Engineer: The target is a bacterial ribonuclease HI family protein: MSDKFIVYSDGGSRNNPGPAAAAAIVEGVAYGQYLGVATNNEAEYQGVILALKKLKQVLGARRAKESLVEARMDSQLIARQLSGIYRIEEPGLKPLFVDAWNLSHFDFKKVEFVYVPRAENKRADAEVNRILDAESK

The starting minibinder is: MEEEEEEEGEEYIFSDEEDDKPNWELYNMRQIIEIFLYLIENGDEELKEYYKKVLLRFLKDIEEYFEKEKQ

Predicted complex (target, then binder):
């Protein structure tokens, strides 16, 4: 029986493309990263990558490989692309897909990518906005 | 605040999915392989060996998948 962990991610940009940030909530802790100029979708992918990397850091590599993960995000597009339901047409998203997929496929027992409504993703969304507000000063 | 067009008007958001629902595992394998091949050919040269390495690891997983089907 494997332990199950829930992580949240978000990302966004001002002006798409424009100043962008990614955020993750992992085991109750918020993490954020300013990305420079990026699109909303690029930032969303960076949020998933951040969430999985931080969870791996928290658990350690051996425990991560034995763990089930539910990665929650408020982008249905990204959740479906990572789940293999949607094609990835944008060339700029392909490297990010590979980074997220590599983490999910090889570093954990299983990762499910799940859409949740924005109301259920408020902490990750707030961290994105906090970073973007700080950078606009 | 209001970003309106472009994402809503994207050309074939769902058409390929509707046509290709026979086996999600094979469909996913195909897409992943296509992405790796695209990046090996067209991506950042400094990451070319990384993409090759990850693809080869994935191909071993596919091999194991097919071996289990024989059992």
């Amino acid at each position: 029986m494997s332990d199950k962990f829930i992580v949240y991610s978000d990302g966004g940009s001002r002006n798409n493309p424009g100043p962008a940030a990614a955020a993750a909530i992992v085991e109750g802790v918020a993490y954020g990263q300013y990305l420079g100029v990026a699109t909303n979708n690029e930032a969303e992918y960076q949020g998933v990558i951040l969430a999985l990397k931080k969870l791996k850091q928290v658990l350690g590599a051996r425990r991560a490989k034995e763990s089930l993960v539910e990665a929650r995000m408020d982008s249905q597009l990204i959740a479906r692309q990572l789940s293999g339901i949607y094609r990835i047409e944008e060339p700029g998203l392909k490297p990010l897909f590979v980074d997220a997929w590599n983490l999910s496929h090889f570093d954990f027992k299983k990762v499910e990518f799940v859409y949740v409504p924005r109301a259920e993703n408020k902490r990750a969304d707030a961290e994105v906005n906090r970073i973007l507000d700080a950078e606009s000063k | 605040m209001e970003e309106e067009e472009e994402e809503e008007g994207e050309e074939y958001i769902f058409s390929d999915e509707e046509d290709d629902k026979p086996n999600w595992e094979l469909y996913n394998m195909r897409q992943i392989i296509e992405i790796f091949l695209y990046l090996i050919e067209n991506g950042d040269e400094e990451l070319k060996e990384y993409y090759k390495k990850v693809l080869l690891r994935f191909l071993k997983d596919i091999e194991e998948y097919f071996e289990k089907e024989k059992q």

Where do they meet?

Analyst: Binder helices 2 and 3 cover a helical stretch of the target, from K94 to F106, and the target loop around I85 to I88. The structures and binding outcomes here all come from prediction rather than experiment.

Engineer: Where does the F58H variant land relative to the starting design?

Analyst: Below it, in the prediction. F58, on binder helix 3, rests against target W101 and H105, and with histidine there no reliable complex emerges. A smaller, more polar ring probably suits that aromatic surface less well.

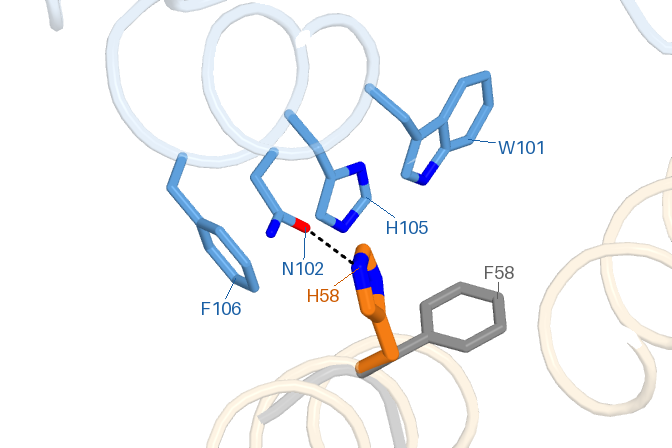
F58H near target W101, N102, H105 and F106, with the old side chain gray, the new one orange and target residues blue. Throughout, dashed lines are the polar contacts of just the one model drawn; a bond that most other predictions lack is treated as absent in the text.

Engineer: Is E17Q, Q31R, Y38A and F58Q together an upgrade?

Analyst: No, a predicted downgrade, with no dependable pose. Binder loop residue E17 has no stable contact to lose. On helix 2, Q31 lies against target R87 and hydrogen-bonds to the I88 backbone, while Y38 covers target K94. Placing arginine beside arginine, or removing the rings at 38 and 58, could each be costly.

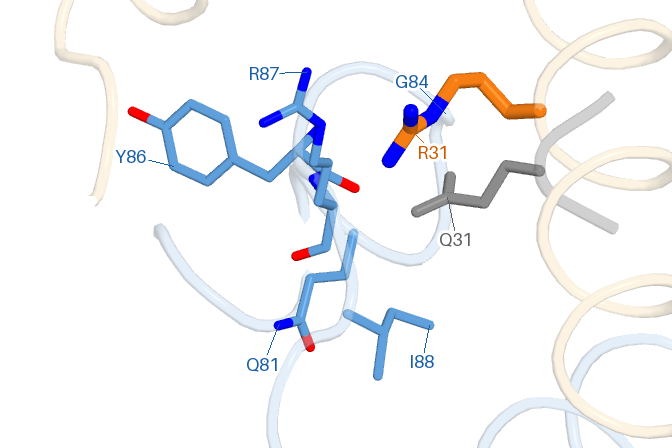
Q31R beside target Q81, G84, Y86, R87 and I88.

Engineer: Tell me plainly whether F14I helps or harms binding.

Analyst: Neither, as modelled. F14, in the binder's loop, leans on target Y86, and isoleucine makes no lasting contact, so that pairing seems dispensable.

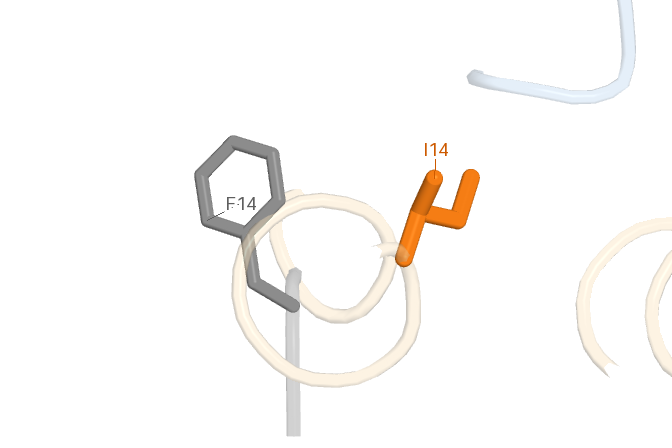
F14I, with the old binder laid onto the new pose and no target residue near enough to draw.

Engineer: Is the variant with E7K, F36M, Y50H and V54M a poorer binder?

Analyst: Yes, it is predicted to be poorer, and its placement is uncertain. E7, on binder helix 1, has no steady partner. But F36 on helix 2 meets target V98 and W101, and on helix 3, Y50 hydrogen-bonds to target D99 and V54 touches N102. Reshaping them together may spoil the fit, though no single culprit stands out.

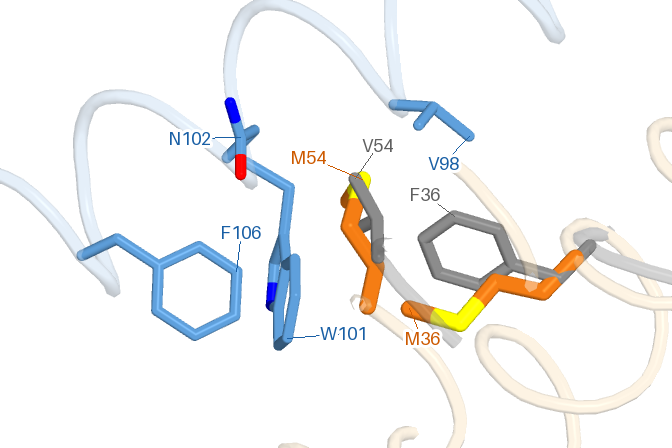
V54M and F36M with target V98, W101, N102 and F106.

Engineer: If we swap in F36Y alone, does the binder hold on any differently?

Analyst: Not really; the computed hold is about the same. Tyrosine keeps target V98 and trades W101 for a hydrogen bond to N102. Binder I35 gains V98, V54 moves from N102 to F106, and Y50 loses its bond to D99. The gains and losses apparently cancel.

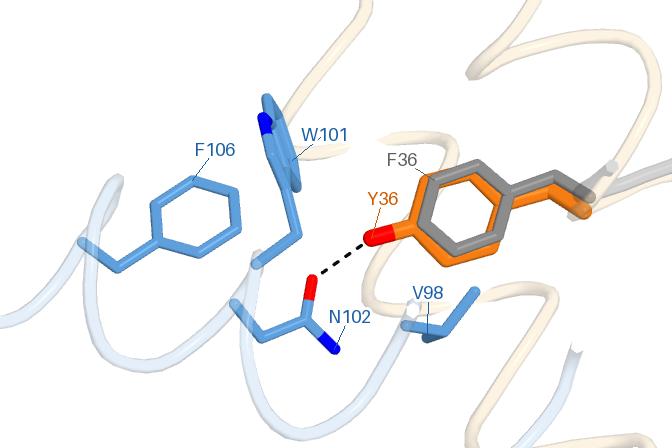
F36Y with target V98, W101, N102 and F106.

Engineer: Would D16E be preferred for engaging the target?

Analyst: No; neither version is expected to bind better. The pose shifts, but this binder loop position keeps its charge and has no steady target contact either way.

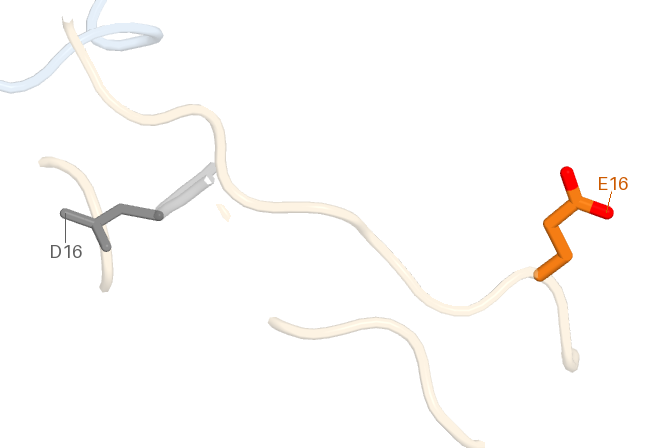
D16E, with the old binder superposed on the new pose and no target residue close enough to show.

Engineer: Where does E7L with W24Y land?

Analyst: On par, by prediction, so the starting design remains the best so far. Binder position 7 still has no partner. On helix 2, W24 rests on target I85, whereas the smaller tyrosine only grazes G84 and I85. The pose moves and binder F58 leaves target H105, apparently at little cost.

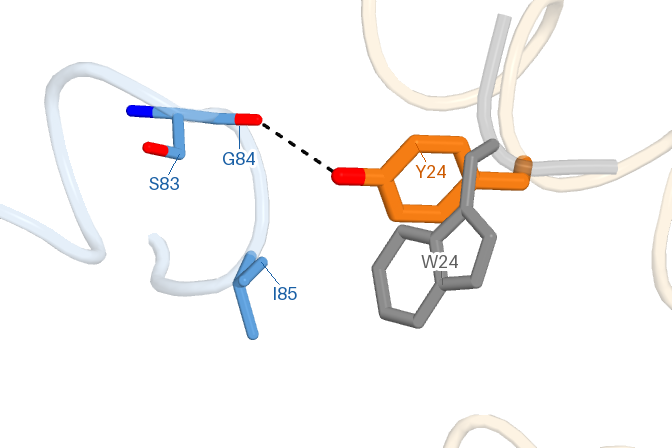
W24Y near target S83, G84 and I85.

Engineer: Is N28F an upgrade?

Analyst: Yes, a predicted upgrade, and we carry it forward. N28, on binder helix 2, only brushes target G84. Phenylalanine settles against S83, G84 and F97, while the pose adjusts and binder V54 loses target N102. The large nonpolar ring probably covers surface that the short amide leaves open.

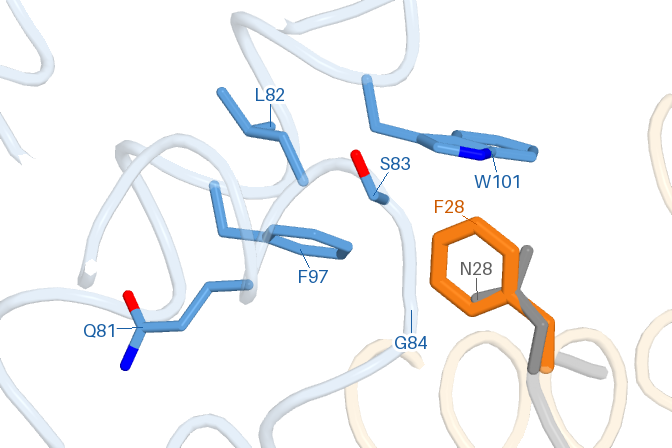
N28F among target Q81, L82, S83, G84, F97 and W101.

Engineer: Does adding D61Q help or harm?

Analyst: It helps the modelled binding, so it stays too. D61, on binder helix 3, hydrogen-bonds to target H105. Glutamine keeps that bond and also lies against the histidine, plausibly thanks to its longer side chain.

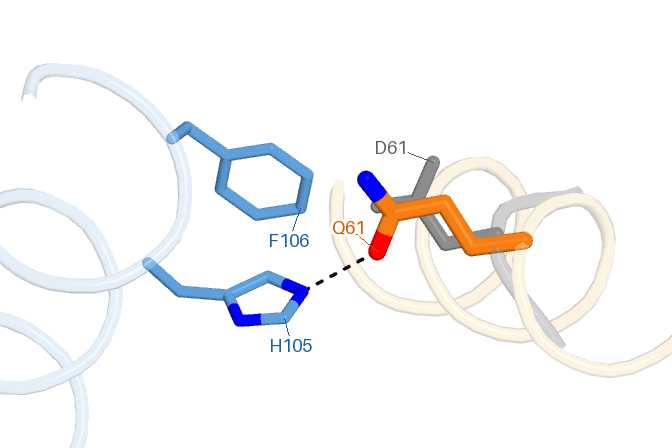
D61Q beside target H105 and F106.

Engineer: Is the variant with I13R and R57K a poorer binder than the best design so far?

Analyst: No, it is predicted to be better, and both substitutions are kept. In the binder's loop, I13 skims target I85, while arginine finds no steady contact. On helix 3, lysine rests on target F106 just as R57 does. The pose shifts and binder Q61 also reaches F106, which may contribute, but the contacts don't show which substitution matters.

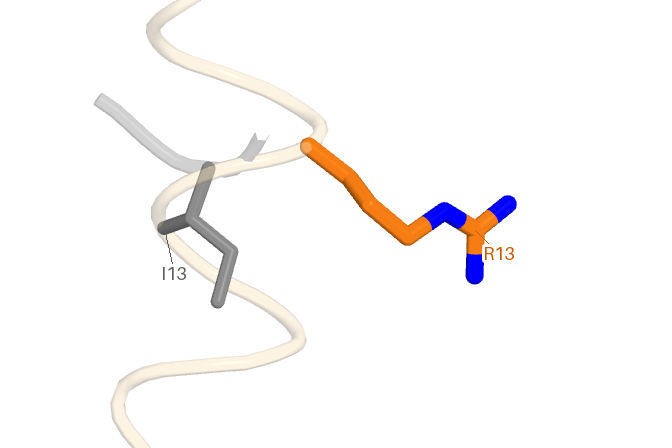
I13R, with the old binder laid onto the new pose and no target residue within drawing range.

Engineer: If we swap in E10R, Y12V, Q31H and F36L, does the hold change?

Analyst: Yes, it holds on better in the prediction, making this the best design so far. Binder loop positions 10 and 12 go from no stable contact to R10 grazing target R87 and V12 resting against it. H31 preserves the bond to the target's I88 backbone and packs against both R87 and I88. L36 keeps V98 but gives up W101.

As the pose moves, binder K57 gains a hydrogen bond to target N102 while Y50 loses one, F58 leaves H105 and Q61 leaves F106. Fuller coverage of the target loop may explain the gain, though no substitution can be credited alone.

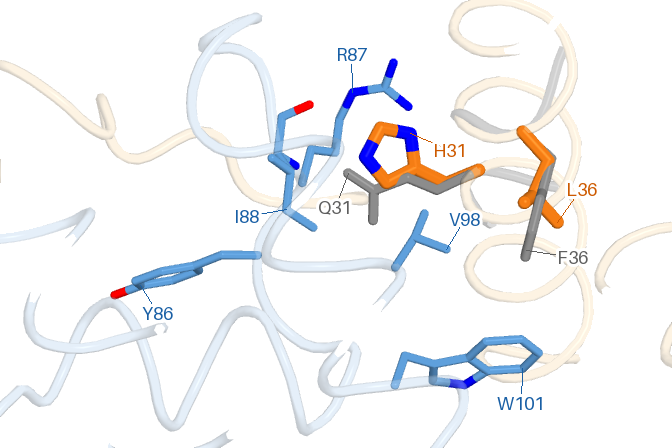
Q31H and F36L with target Y86, R87, I88, V98 and W101.

Engineer: Would E11D, F28S, Y51F and F58W together be preferred?

Analyst: No, the best design so far is predicted to bind far better. Binder loop residue E11 now lies on target Y86, a contact the shorter aspartate loses. S28 touches W101 but abandons S83, G84 and F97. On helix 3, F51 adds target P95 to V98, and W58 extends from W101 to H105 and F106, also bonding to N102.

Elsewhere, binder I32 gains V98 as L39 loses it, Q61 gains F106, and the K57 and Q61 hydrogen bonds break. Losing the ring at 28 is a likely cause, given its earlier benefit, but it isn't isolated here.

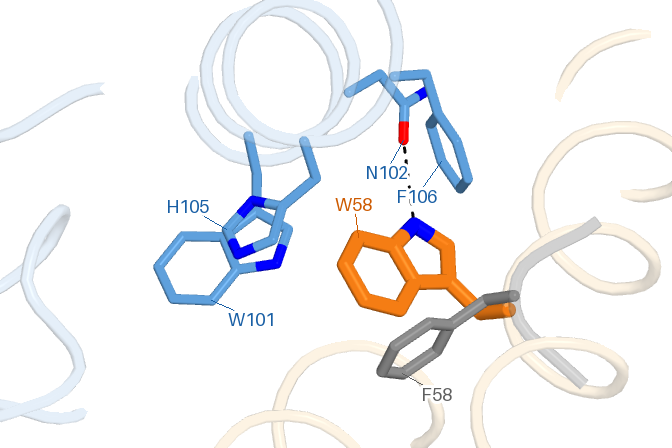
F58W with target W101, N102, H105 and F106.

Engineer: Where does F14P with W24R land?

Analyst: Level with the best design so far, as computed. The pose shifts, and binder position 14 exchanges target G84 and I85 for Y86. W24 has no steady contact by now, and arginine only skims G84 and I85. Both positions again look tolerant.

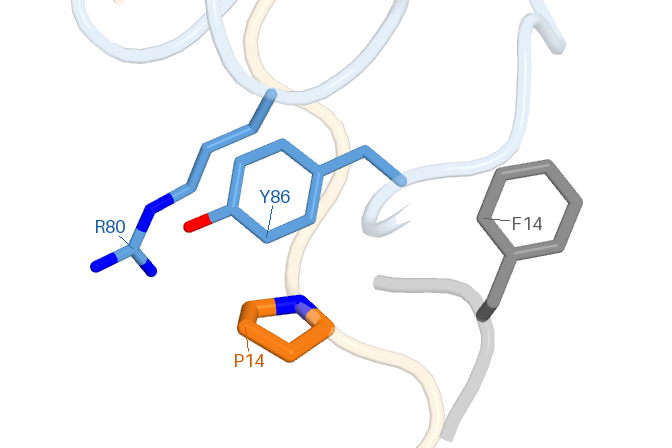
F14P near target R80 and Y86, with the old binder laid onto the new pose.

Engineer: Is E11G, F28Y, L36F and Y51Q together an upgrade?

Analyst: No, it is a large predicted downgrade, with no credible pose. The substitutions disturb binder E11 on target Y86, F28 on S83, G84 and F97, and both L36 and Y51 on V98. There may be no room for a hydroxyl at 28, or glutamine may cover V98 poorly. Phenylalanine at 36 is less suspect, since earlier designs accommodate it.

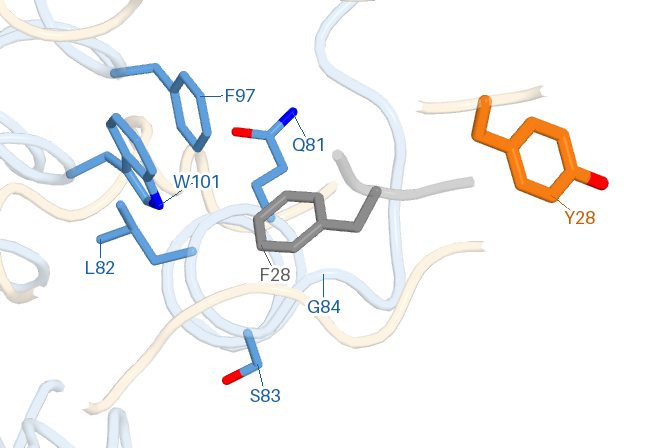
F28Y laid onto the earlier design's pose, among target Q81, L82, S83, G84, F97 and W101.

Engineer: Tell me plainly whether I32T helps or harms.

Analyst: It harms predicted binding badly. I32, on binder helix 2, nestles against target F97 and W101, while threonine hardly reaches F97. The pose shifts, and although binder V54 gains V98, K57 loses its N102 bond and Q61 stops packing against H105. Those aromatic rings seem to need a larger, fully nonpolar partner.

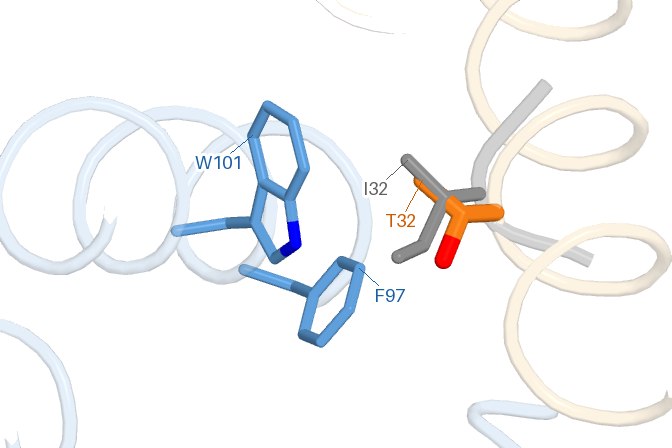
I32T beside target F97 and W101.

Engineer: Is the variant with V12E and F58P a poorer binder?

Analyst: Yes, poorer in the prediction. Binder E12 loses valine's contact with target R87, despite the complementary charge. P58 still touches W101, joined by binder V54 and K57, but Q61 loses H105 altogether. Proline may distort helix 3, though either substitution could be responsible.

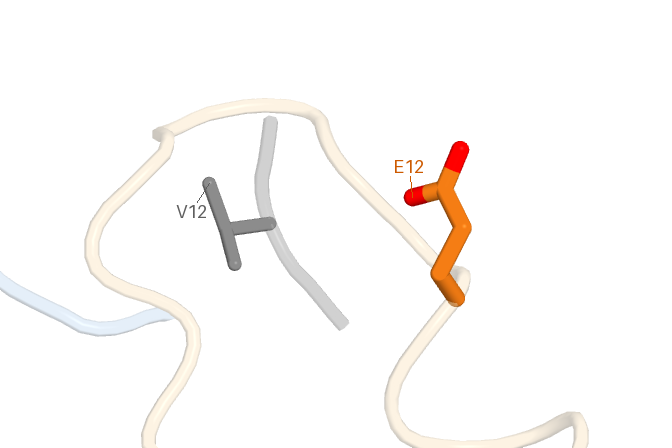
V12E, with the old binder superposed on the new pose and no target residue close enough to draw.

Engineer: If we swap in E8N, G9Y, R13F and I35L, does the binder hold on differently?

Analyst: Yes, it is predicted to lose much of its hold. On binder helix 1, N8 drops glutamate's faint contacts with target T39, N41 and E90, while position 9 goes from brushing L77 to resting on R80. R13 now lies on target Y86, near the like-charged R80, and phenylalanine keeps neither contact. On helix 2, L35 retains isoleucine's partners, I88, K94 and F97.

In the shifted pose, binder Y50 bonds to N102 and F58 regains H105, but F14 leaves I85 and F28 leaves S83 and F97. Dislodging F28 may be the cost, though its cause is unclear.

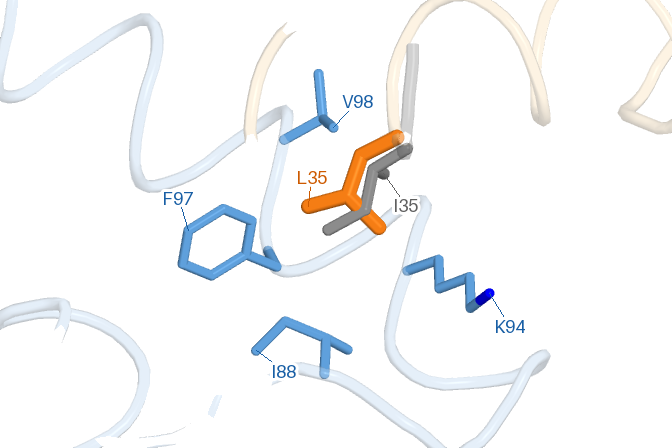
I35L with target I88, K94, F97 and V98.

Engineer: Which design is best overall?

Analyst: The one carrying E10R, Y12V, I13R, N28F, Q31H, F36L, R57K and D61Q. It is predicted to bind far better than the start, with a confidently modelled interface. Its sequence is: MEEEEEEEGREVRFSDEEDDKPNWELYFMRHIIEILLYLIENGDEELKEYYKKVLLKFLKQIEEYFEKEKQ

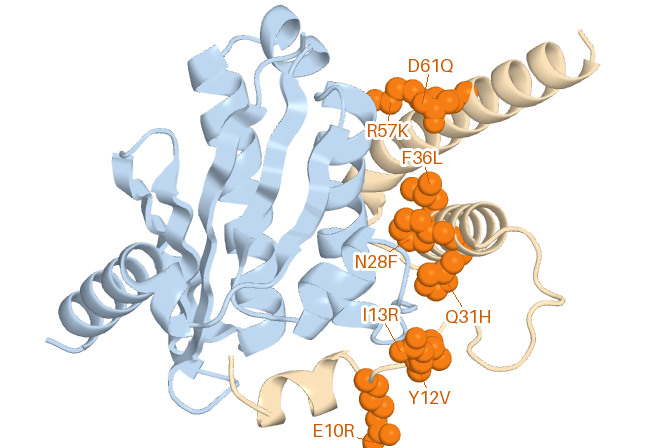
The final complex, with the target pale blue, the binder pale orange and side chains that differ from the start as orange spheres.

Engineer: So what does this target want from a binder?

Analyst: The predictions favor a nonpolar core on target F97, V98 and W101. The clearest evidence is for binder phenylalanine at 28, isoleucine at 32 and phenylalanine at 58. Binder I35, L36, Y38, L39 and Y51 extend that cover across target I88, K94, P95 and V98.

Around the core, they favor side chains that both pack and hydrogen-bond: Q61 at target H105 and, with less direct evidence, H31 at the I88 backbone and K57 at N102 and F106. Binder Y50 bonds to target D99, E34 forms a salt bridge with R87, and loop residues 11 to 14 cover target G84 to R87.

Binder positions 7, 14, 16 and 24 tolerate the substitutions seen in at least one variant each. The predictions argue against smaller, more polar residues at 32 and 58 and, more tentatively, against replacing F28 or putting proline in helix 3.